A tryptophan on one strand of leucyl/phenylalanyl-tRNA--protein transferase, with other aromatic side chains and several polar loops around it, is the landmark of this target site. The binding effects described here, like the structures, are computed predictions, and nothing has been measured.

The target sequence is: MAEIVFLRPDDPPDAFPDPAMAATEPDGLLAVGGDLTPERLLAAYRHGIFPWYETGQPILWWSPDPRAVLIPSRLHVSRSLRRTLRSDRYRVSIDQAFESVIDGCANSRATSGTWITPEMRSAYLNLHELGYAHAVETWDGPELVGGLYGIALGGVFFGESMFSYATDASKVALVKLVRVVESRGFELIDCQVATRHLNSLGSELMPRADFVRVVRNLAPGTVNNGTWHEAPGRSSQLVPPPQKPARLHD

The starting design, a 94-residue helical minibinder, is: DEEEEEEEMEELVEQVIELAENLKEQLKKKDPKDFPPDFRKKFKKLTKKFLELLELFYNAPDDEIDELISEFFKLLTEYWYLMKEFRESLLDEE

Predicted complex (target, then binder):
């Protein structure tokens, strides 16, 4: 039987139990406590572990089985999303307003509360300044109407959260993310757990053991430093090409 | 040594009690009417199961504590999955 590990204040940053030790039904909770220093957060991500807790609780560390992932080449863009992209209603940027994106994720409806504690907010802002955390922003004119943020480490982007105040705004941000990480040679976007929303966009399940092995291979301590800054661009630039039949002489 | 193991168990129990009390306070802040109907039923059912478990946990004999701790973390995990699904569903309402 898996047991939940409590991390002490002076434990080393990489002192996580093996993700295989997490409870199996329902699955995911691995450890409690520790801190949100860059060293511990990066060590967690390299082992397929992420923090997810509410204000007033100690830090909770998760590694679900199965893990939900999005492979960039398998992104599903529905006909309605293609229409939204073509309309140019939205412009999309990268790392222009990281703080506003994380605040948008934190300030969802009152019933969902503030899922991002002040300590988490500070920690991810720090990771952003260090070049590990990035945000994608969806604009409707001057207004930030959606976005997402996450951690880029090696060939993996760990999606943390997204928000949307207007039709398709978070989905537009995800399409942009997929294009950017694909162009940078990323092989995997971590979606943590299955949801109906992400399933509609092409996410799939991966056994945790396979996920952890892939992450360790793709993020063996390699860091993509700096910012991914991109000024707002038209969403129509993100429309994927139509599915082509095979051709013999292209 | 056995004293060290007993101190570690007591420390674990104290940490679980603190976590349970914090979650109880979070549940008190949430109004079921703030959820769409399809989540409201699931939320009410899970909240009821969790509160019943907390009452058992606080009143249990020492030899039943480990099982209740395990069940508590199972319900905590179900709660987080439900909240994750609800939060993601807000993205679909656009």
């Amino acid at each position: 039987m898996a047991e939940i590990v409590f991390l002490r204040p002076d434990d080393p940053p990489d002192a996580f139990p093996d993700p295989a030790m997490a409870a199996t039904e329902p699955d995911g909770l691995l450890a409690v406590g520790g801190d949100l220093t860059p060293e511990r957060l990066l060590a967690a991500y390299r082992h397929g572990i992420f923090p997810w807790y509410e204000t007033g609780q100690p830090i909770l560390w998760w590694s679900p089985d199965p893990r939900a992932v999005l492979i960039p080449s398998r992104l599903h863009v529905s006909r309605s999303l293609r229409r939204t992209l073509r309309s140019d209603r939205y412009r999309v940027s990268i790392d222009q307003a990281f703080e506003s994106v994380i605040d948008g994720c934190a300030n969802s409806r009152a019933t969902s509360g503030t899922w991002i504690t002040p300590e988490m907010r500070s920690a991810y802002l720090n990771l952003h300044e260090l070049g590990y955390a990035h945000a994608v922003e969806t604009w409707d004119g001057p207004e930030l109407v959606g976005g997402l943020y996450g951690i880029a480490l090696g060939g993996v982007f760990f999606g943390e959260s997204m928000f949307s105040y207007a039709t398709d705004a978070s989905k537009v941000a995800l399409v942009k993310l997929v294009r950017v990480v694909e162009s940078r040679g990323f092989e995997l976007i971590d979606c943590q757990v299955a949801t109906r929303h992400l399933n509609s966009l092409g996410s799939e399940l991966m056994p945790r053991a396979d996920f952890v092995r892939v992450v360790r291979n793709l993020a063996p301590g390699t860091v993509n430093n700096g910012t991914w800054h991109e000024a707002p661009g038209r969403s129509s630039q993100l429309v994927p090409p139509p599915q082509k039949p095979a051709r013999l002489h292209d | 040594d056995e004293e060290e193991e007993e101190e570690e168990m007591e420390e674990l129990v104290e940490q679980v009690i603190e976590l349970a009390e914090n979650l109880k306070e979070q549940l008190k802040k949430k109004d079921p009417k703030d959820f769409p109907p399809d989540f409201r039923k699931k939320f009410k059912k899970l909240t009821k199961k969790f509160l019943e478990l907390l009452e058992l946990f606080y009143n249990a004999p020492d030899d039943e504590i480990d099982e209740l701790i395990s069940e508590f973390f199972k319900l905590l995990t179900e709660y987080w999955y439900l909240m994750k699904e609800f939060r993601e569903s807000l993205l679909d309402e656009e």

The binder's third helix runs past the target's Trp52, Trp62 and Trp115, while its first helix lies against Phe6 and the loop around Gly56. Every swap is in the binder and is judged against the current lead, initially the starting design.

The first step is Lys84Glu + Glu94Arg, and the modelled interface deteriorates. Lys84 hydrogen-bonds to the target's Gln192 and rests against Val193 and Thr195, while Glu94 hydrogen-bonds to Ser164 and the backbone around Asp168. The variant cannot be placed reliably, and neither charge reversal can be singled out.

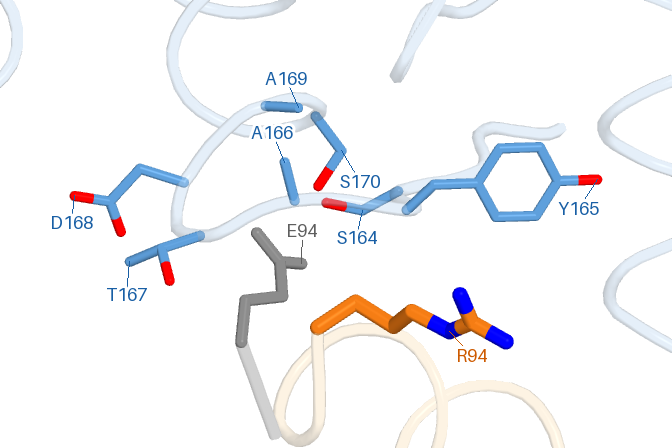
Glu94Arg near target Ser164 to Ser170, with the old side chain gray, the new one orange and the target's residues blue. These views use one predicted model apiece and draw its polar contacts as dashes; the text counts only contacts that most of the models share.

With Asn22Tyr + Leu91Thr, the modelled interface deteriorates sharply. Asn22 hydrogen-bonds to the backbone of the target's Gly56, and Leu91 nestles against Met162, Phe163 and His197. A small, polar threonine may cover that hydrophobic patch poorly, but the variant's position is uncertain and the tyrosine could equally be responsible.

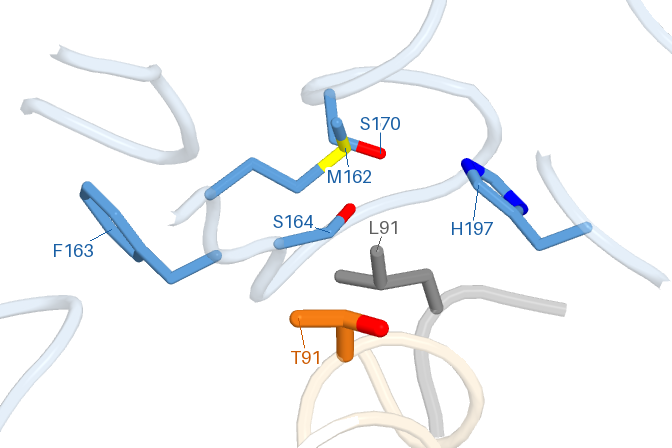
Leu91Thr, laid onto the earlier pose, beside target Met162, Phe163 and His197.

Glu78Gln + Glu94Ile brings a large deterioration in the model. Glu78 only grazes the target's Pro26, and isoleucine cannot make Glu94's side-chain hydrogen bonds. With paired swaps and no dependable pose, the cause stays open.

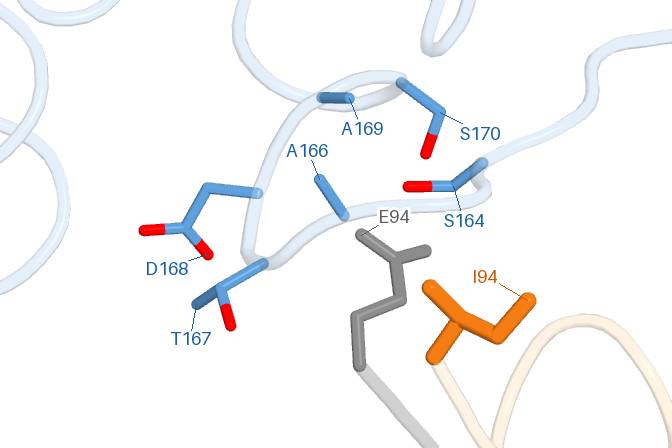
Glu94Ile near target Ser164, Thr167 and Asp168.

Under Gln26Asp + Phe86Arg, the modelled interface deteriorates. Gln26 hydrogen-bonds to the backbone of the target's Thr55, and Phe86 leans on Ser112. Aspartate is shorter and arginine trades a ring for a charge, though the variant's placement is too doubtful to show whether either matters.

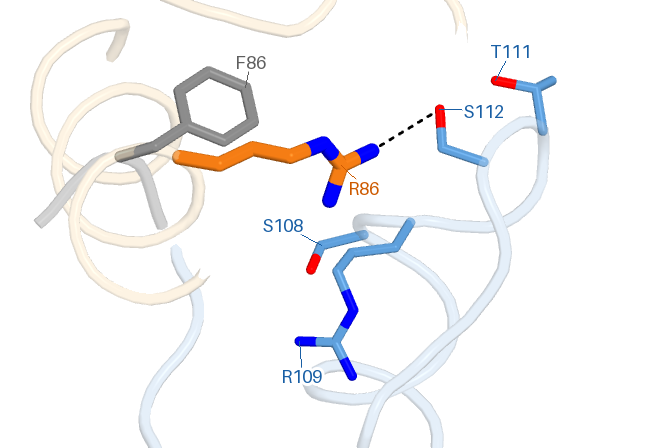
Phe86Arg beside target Arg109, Thr111 and Ser112.

Val16Thr makes the modelled interface deteriorate. Val16 has no lasting contact with the target and the variant has no settled pose, so contacts offer no explanation. A hydroxyl might disturb the binder's own core.

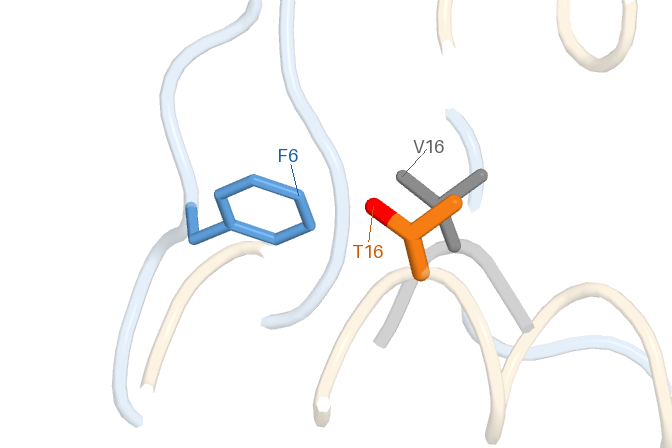
Val16Thr with target Phe6.

Trp80Asn improves the modelled interface greatly. The tryptophan lies against the target's Trp52 and Trp62, whereas asparagine keeps Trp52 and adds a hydrogen bond to Gln57. The whole binder shifts: its Phe73 reaches the target's Phe6, Leu76 meets Gln57, and Tyr81 settles against Trp52. In exchange, binder Gln15, Asn22 and Tyr79 give up interactions with Phe6, Gly56 and Glu54, respectively. The bulky indole probably kept the helix from seating well among the target's rings. This design becomes the current lead.

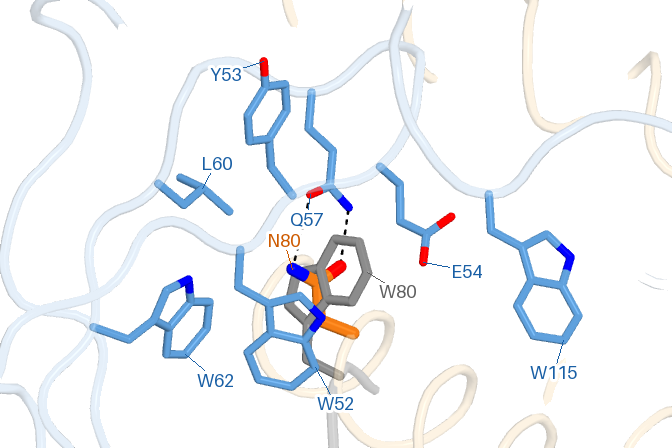
Trp80Asn among target Trp52, Gln57 and Trp62.

Arg87His + Glu88Asp leaves the modelled interface about level. Histidine trades Arg87's salt bridge to the target's Glu54 and its contact with Trp115 for a hydrogen bond to Ser108. Asp88 keeps the hydrogen bond to Thr195 and adds others to the backbone of Arg196 and His197. The binder's Lys30 and Tyr79 take up Glu54, perhaps compensating for the arginine. Neither swap is kept.

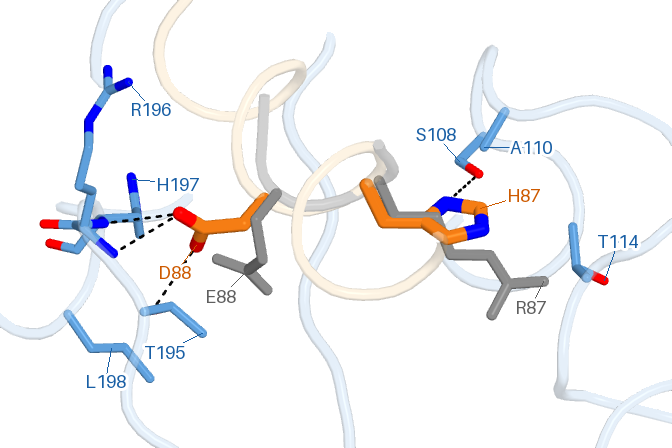
Arg87His + Glu88Asp near target Ser108, Thr195, Arg196 and His197.

After Tyr81Ile, the modelled interface deteriorates badly. Tyr81 sits against the target's Trp52 and Val193 and hydrogen-bonds to the backbone of Asp27. Isoleucine retains only Trp52, presumably because it lacks both the reach and the hydroxyl.

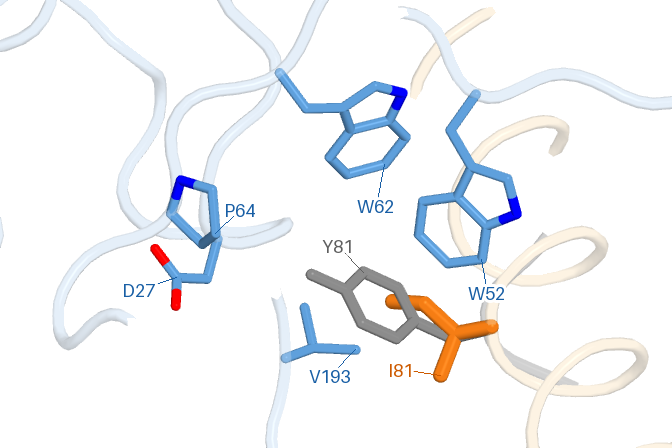
Tyr81Ile with target Asp27, Trp52 and Val193.

Glu94Asn has little effect on the modelled interface. In the current lead, Glu94 lies near the like charge of the target's Asp168. Asparagine removes that repulsion and hydrogen-bonds to the backbone of Ser164, but contacts at a probably mobile chain end may count for little. The lead stands.

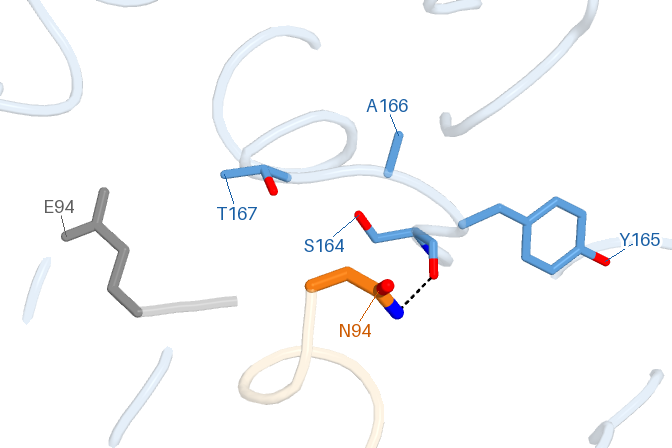
Glu94Asn near target Ser164 to Thr167, with the old binder laid onto the new pose.

With Glu88Asp alone, the modelled interface holds steady. Both acids hydrogen-bond to the target's Thr195, and the shorter one also engages the backbone of Arg196 and His197. Exposed hydrogen bonds compete with water, which may be why the additions earn nothing. Glutamate stays.

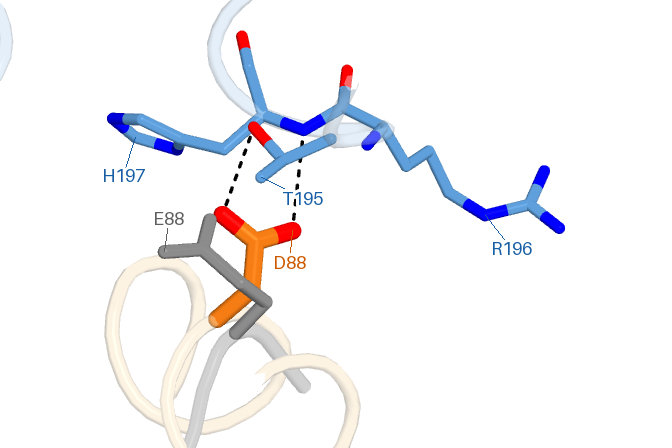
Glu88Asp beside target Thr195, Arg196 and His197.

Tyr81Met causes the modelled interface to deteriorate steeply. Like isoleucine, methionine touches the target's Trp52 but loses Val193 and the hydrogen bond to Asp27. A longer, flexible hydrophobe apparently cannot stand in for a rigid ring with a polar tip.

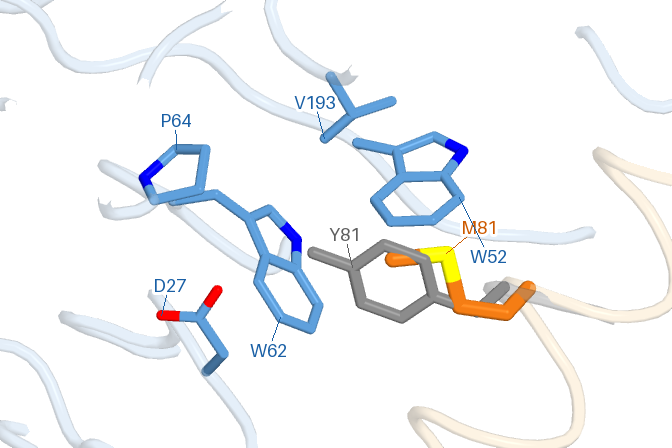
Tyr81Met with target Asp27, Trp52 and Val193.

The modelled interface improves with Met9Lys + Leu19Trp. Position 9 has no persistent target contact in either form. Leu19 touches only the target's Pro58, whereas tryptophan spreads across Phe6, Val32 and Pro58. Binder Asn22 also regains Gly56, while Tyr79 leaves Glu54. Broader hydrophobic coverage is a plausible reason, although the swaps are not tested separately. Both enter the current lead.

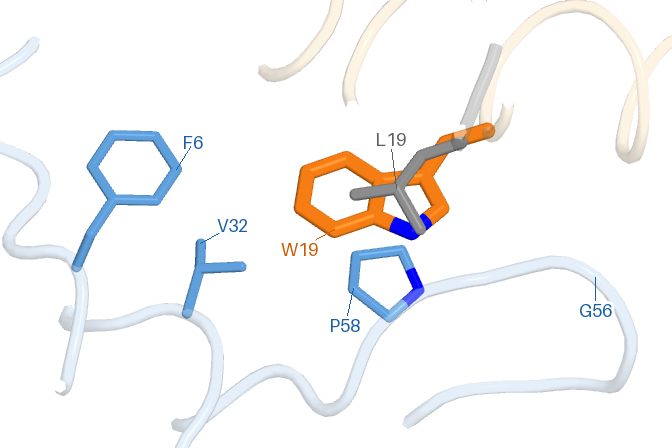
Leu19Trp with target Phe6, Val32 and Pro58.

Lys30Arg + Glu94Asn makes no appreciable difference to the modelled interface. Lys30 just brushes the target's Ser112, while arginine forms a salt bridge with Glu54. Glu94, which in this lead pairs with the target's Lys171 but remains near Asp168, gives way to an asparagine that skims Thr167. Gains and losses may cancel, and the pair is dropped.

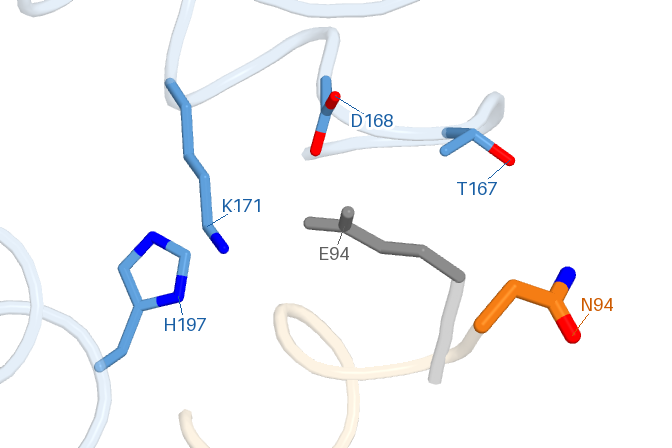
Glu94Asn near target Thr167, Asp168 and Lys171.

On Lys84Leu, the modelled interface is essentially unchanged. Leucine keeps lysine's contacts with the target's Trp52 and Val193 and adds Thr195. Binder Asn80 gains a hydrogen bond to the backbone of Trp52, while Arg87 loses its salt bridge to Glu54. Lysine's hydrocarbon stem seems to matter more here than its charge, and the lead is retained.

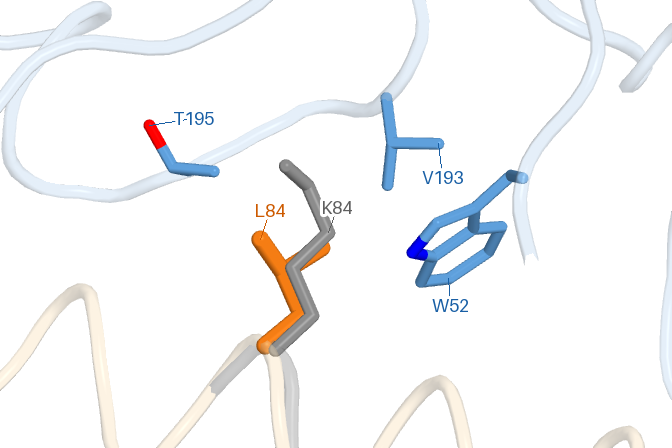
Lys84Leu against target Trp52, Val193 and Thr195.

Glu88Asp, tried on this lead, leaves the modelled interface much as it is. Glutamate rests against the target's Thr195, while aspartate hydrogen-bonds to it and to the backbone of Arg196 and His197. Either acid appears to serve, and the swap is not adopted.

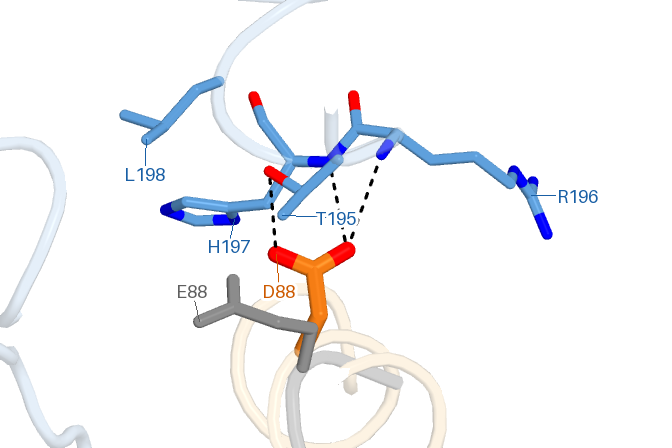
Glu88Asp with target Thr195 to Leu198.

With Leu23Asn, the modelled interface improves. Both side chains only skirt the target's Gly56, so direct contacts do not explain it. Elsewhere, binder Lys30 gains a salt bridge to Glu54, Glu94 no longer sits close to Asp168, and Leu76 loses its contact with Leu60. A subtle reseating may be involved, and the swap is carried forward.

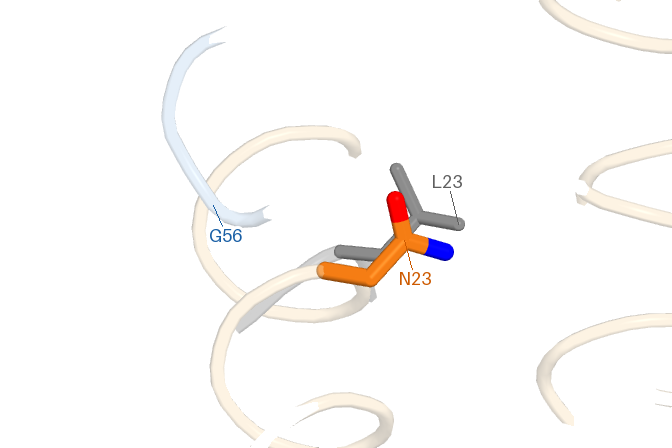
Leu23Asn beside target Gly56.

The best design therefore combines Met9Lys + Leu19Trp + Leu23Asn + Trp80Asn. Its modelled interface is confidently placed and greatly improved over the start.

Its sequence is: DEEEEEEEKEELVEQVIEWAENNKEQLKKKDPKDFPPDFRKKFKKLTKKFLELLELFYNAPDDEIDELISEFFKLLTEYNYLMKEFRESLLDEE

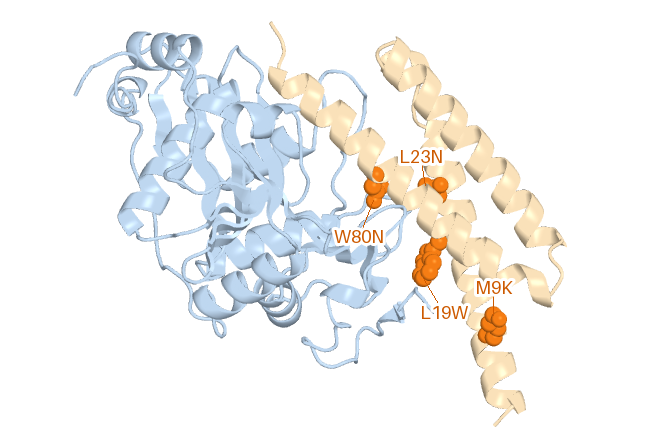
The final complex, with the target pale blue, the binder pale orange and side chains that differ from the start as orange spheres.

The predictions favor a binder whose third helix seats closely against the target's Trp52. That means a compact polar residue at binder position 80, able to hydrogen-bond to Gln57, and a tyrosine at 81 that spans Trp52 and Val193 and reaches the backbone of Asp27. Tryptophan at 80, and isoleucine or methionine at 81, are the clearest things to avoid.

On either side, the favored design covers hydrophobic patches: binder Phe73 and Trp19 share the surface around the target's Phe6 and Val32, and Leu91 covers Met162 and Phe163, though none is tested alone. Trp19 comes with Lys9, and the first helix also does better in the predictions with asparagine than leucine at 23, and with valine than threonine at 16.

The rim looks more tolerant. Lysine or leucine suits binder position 84, either acid suits 88, and glutamate or asparagine suits 94. Adding hydrogen bonds there brings no predicted gain, so the fit of the central side chains deserves attention first.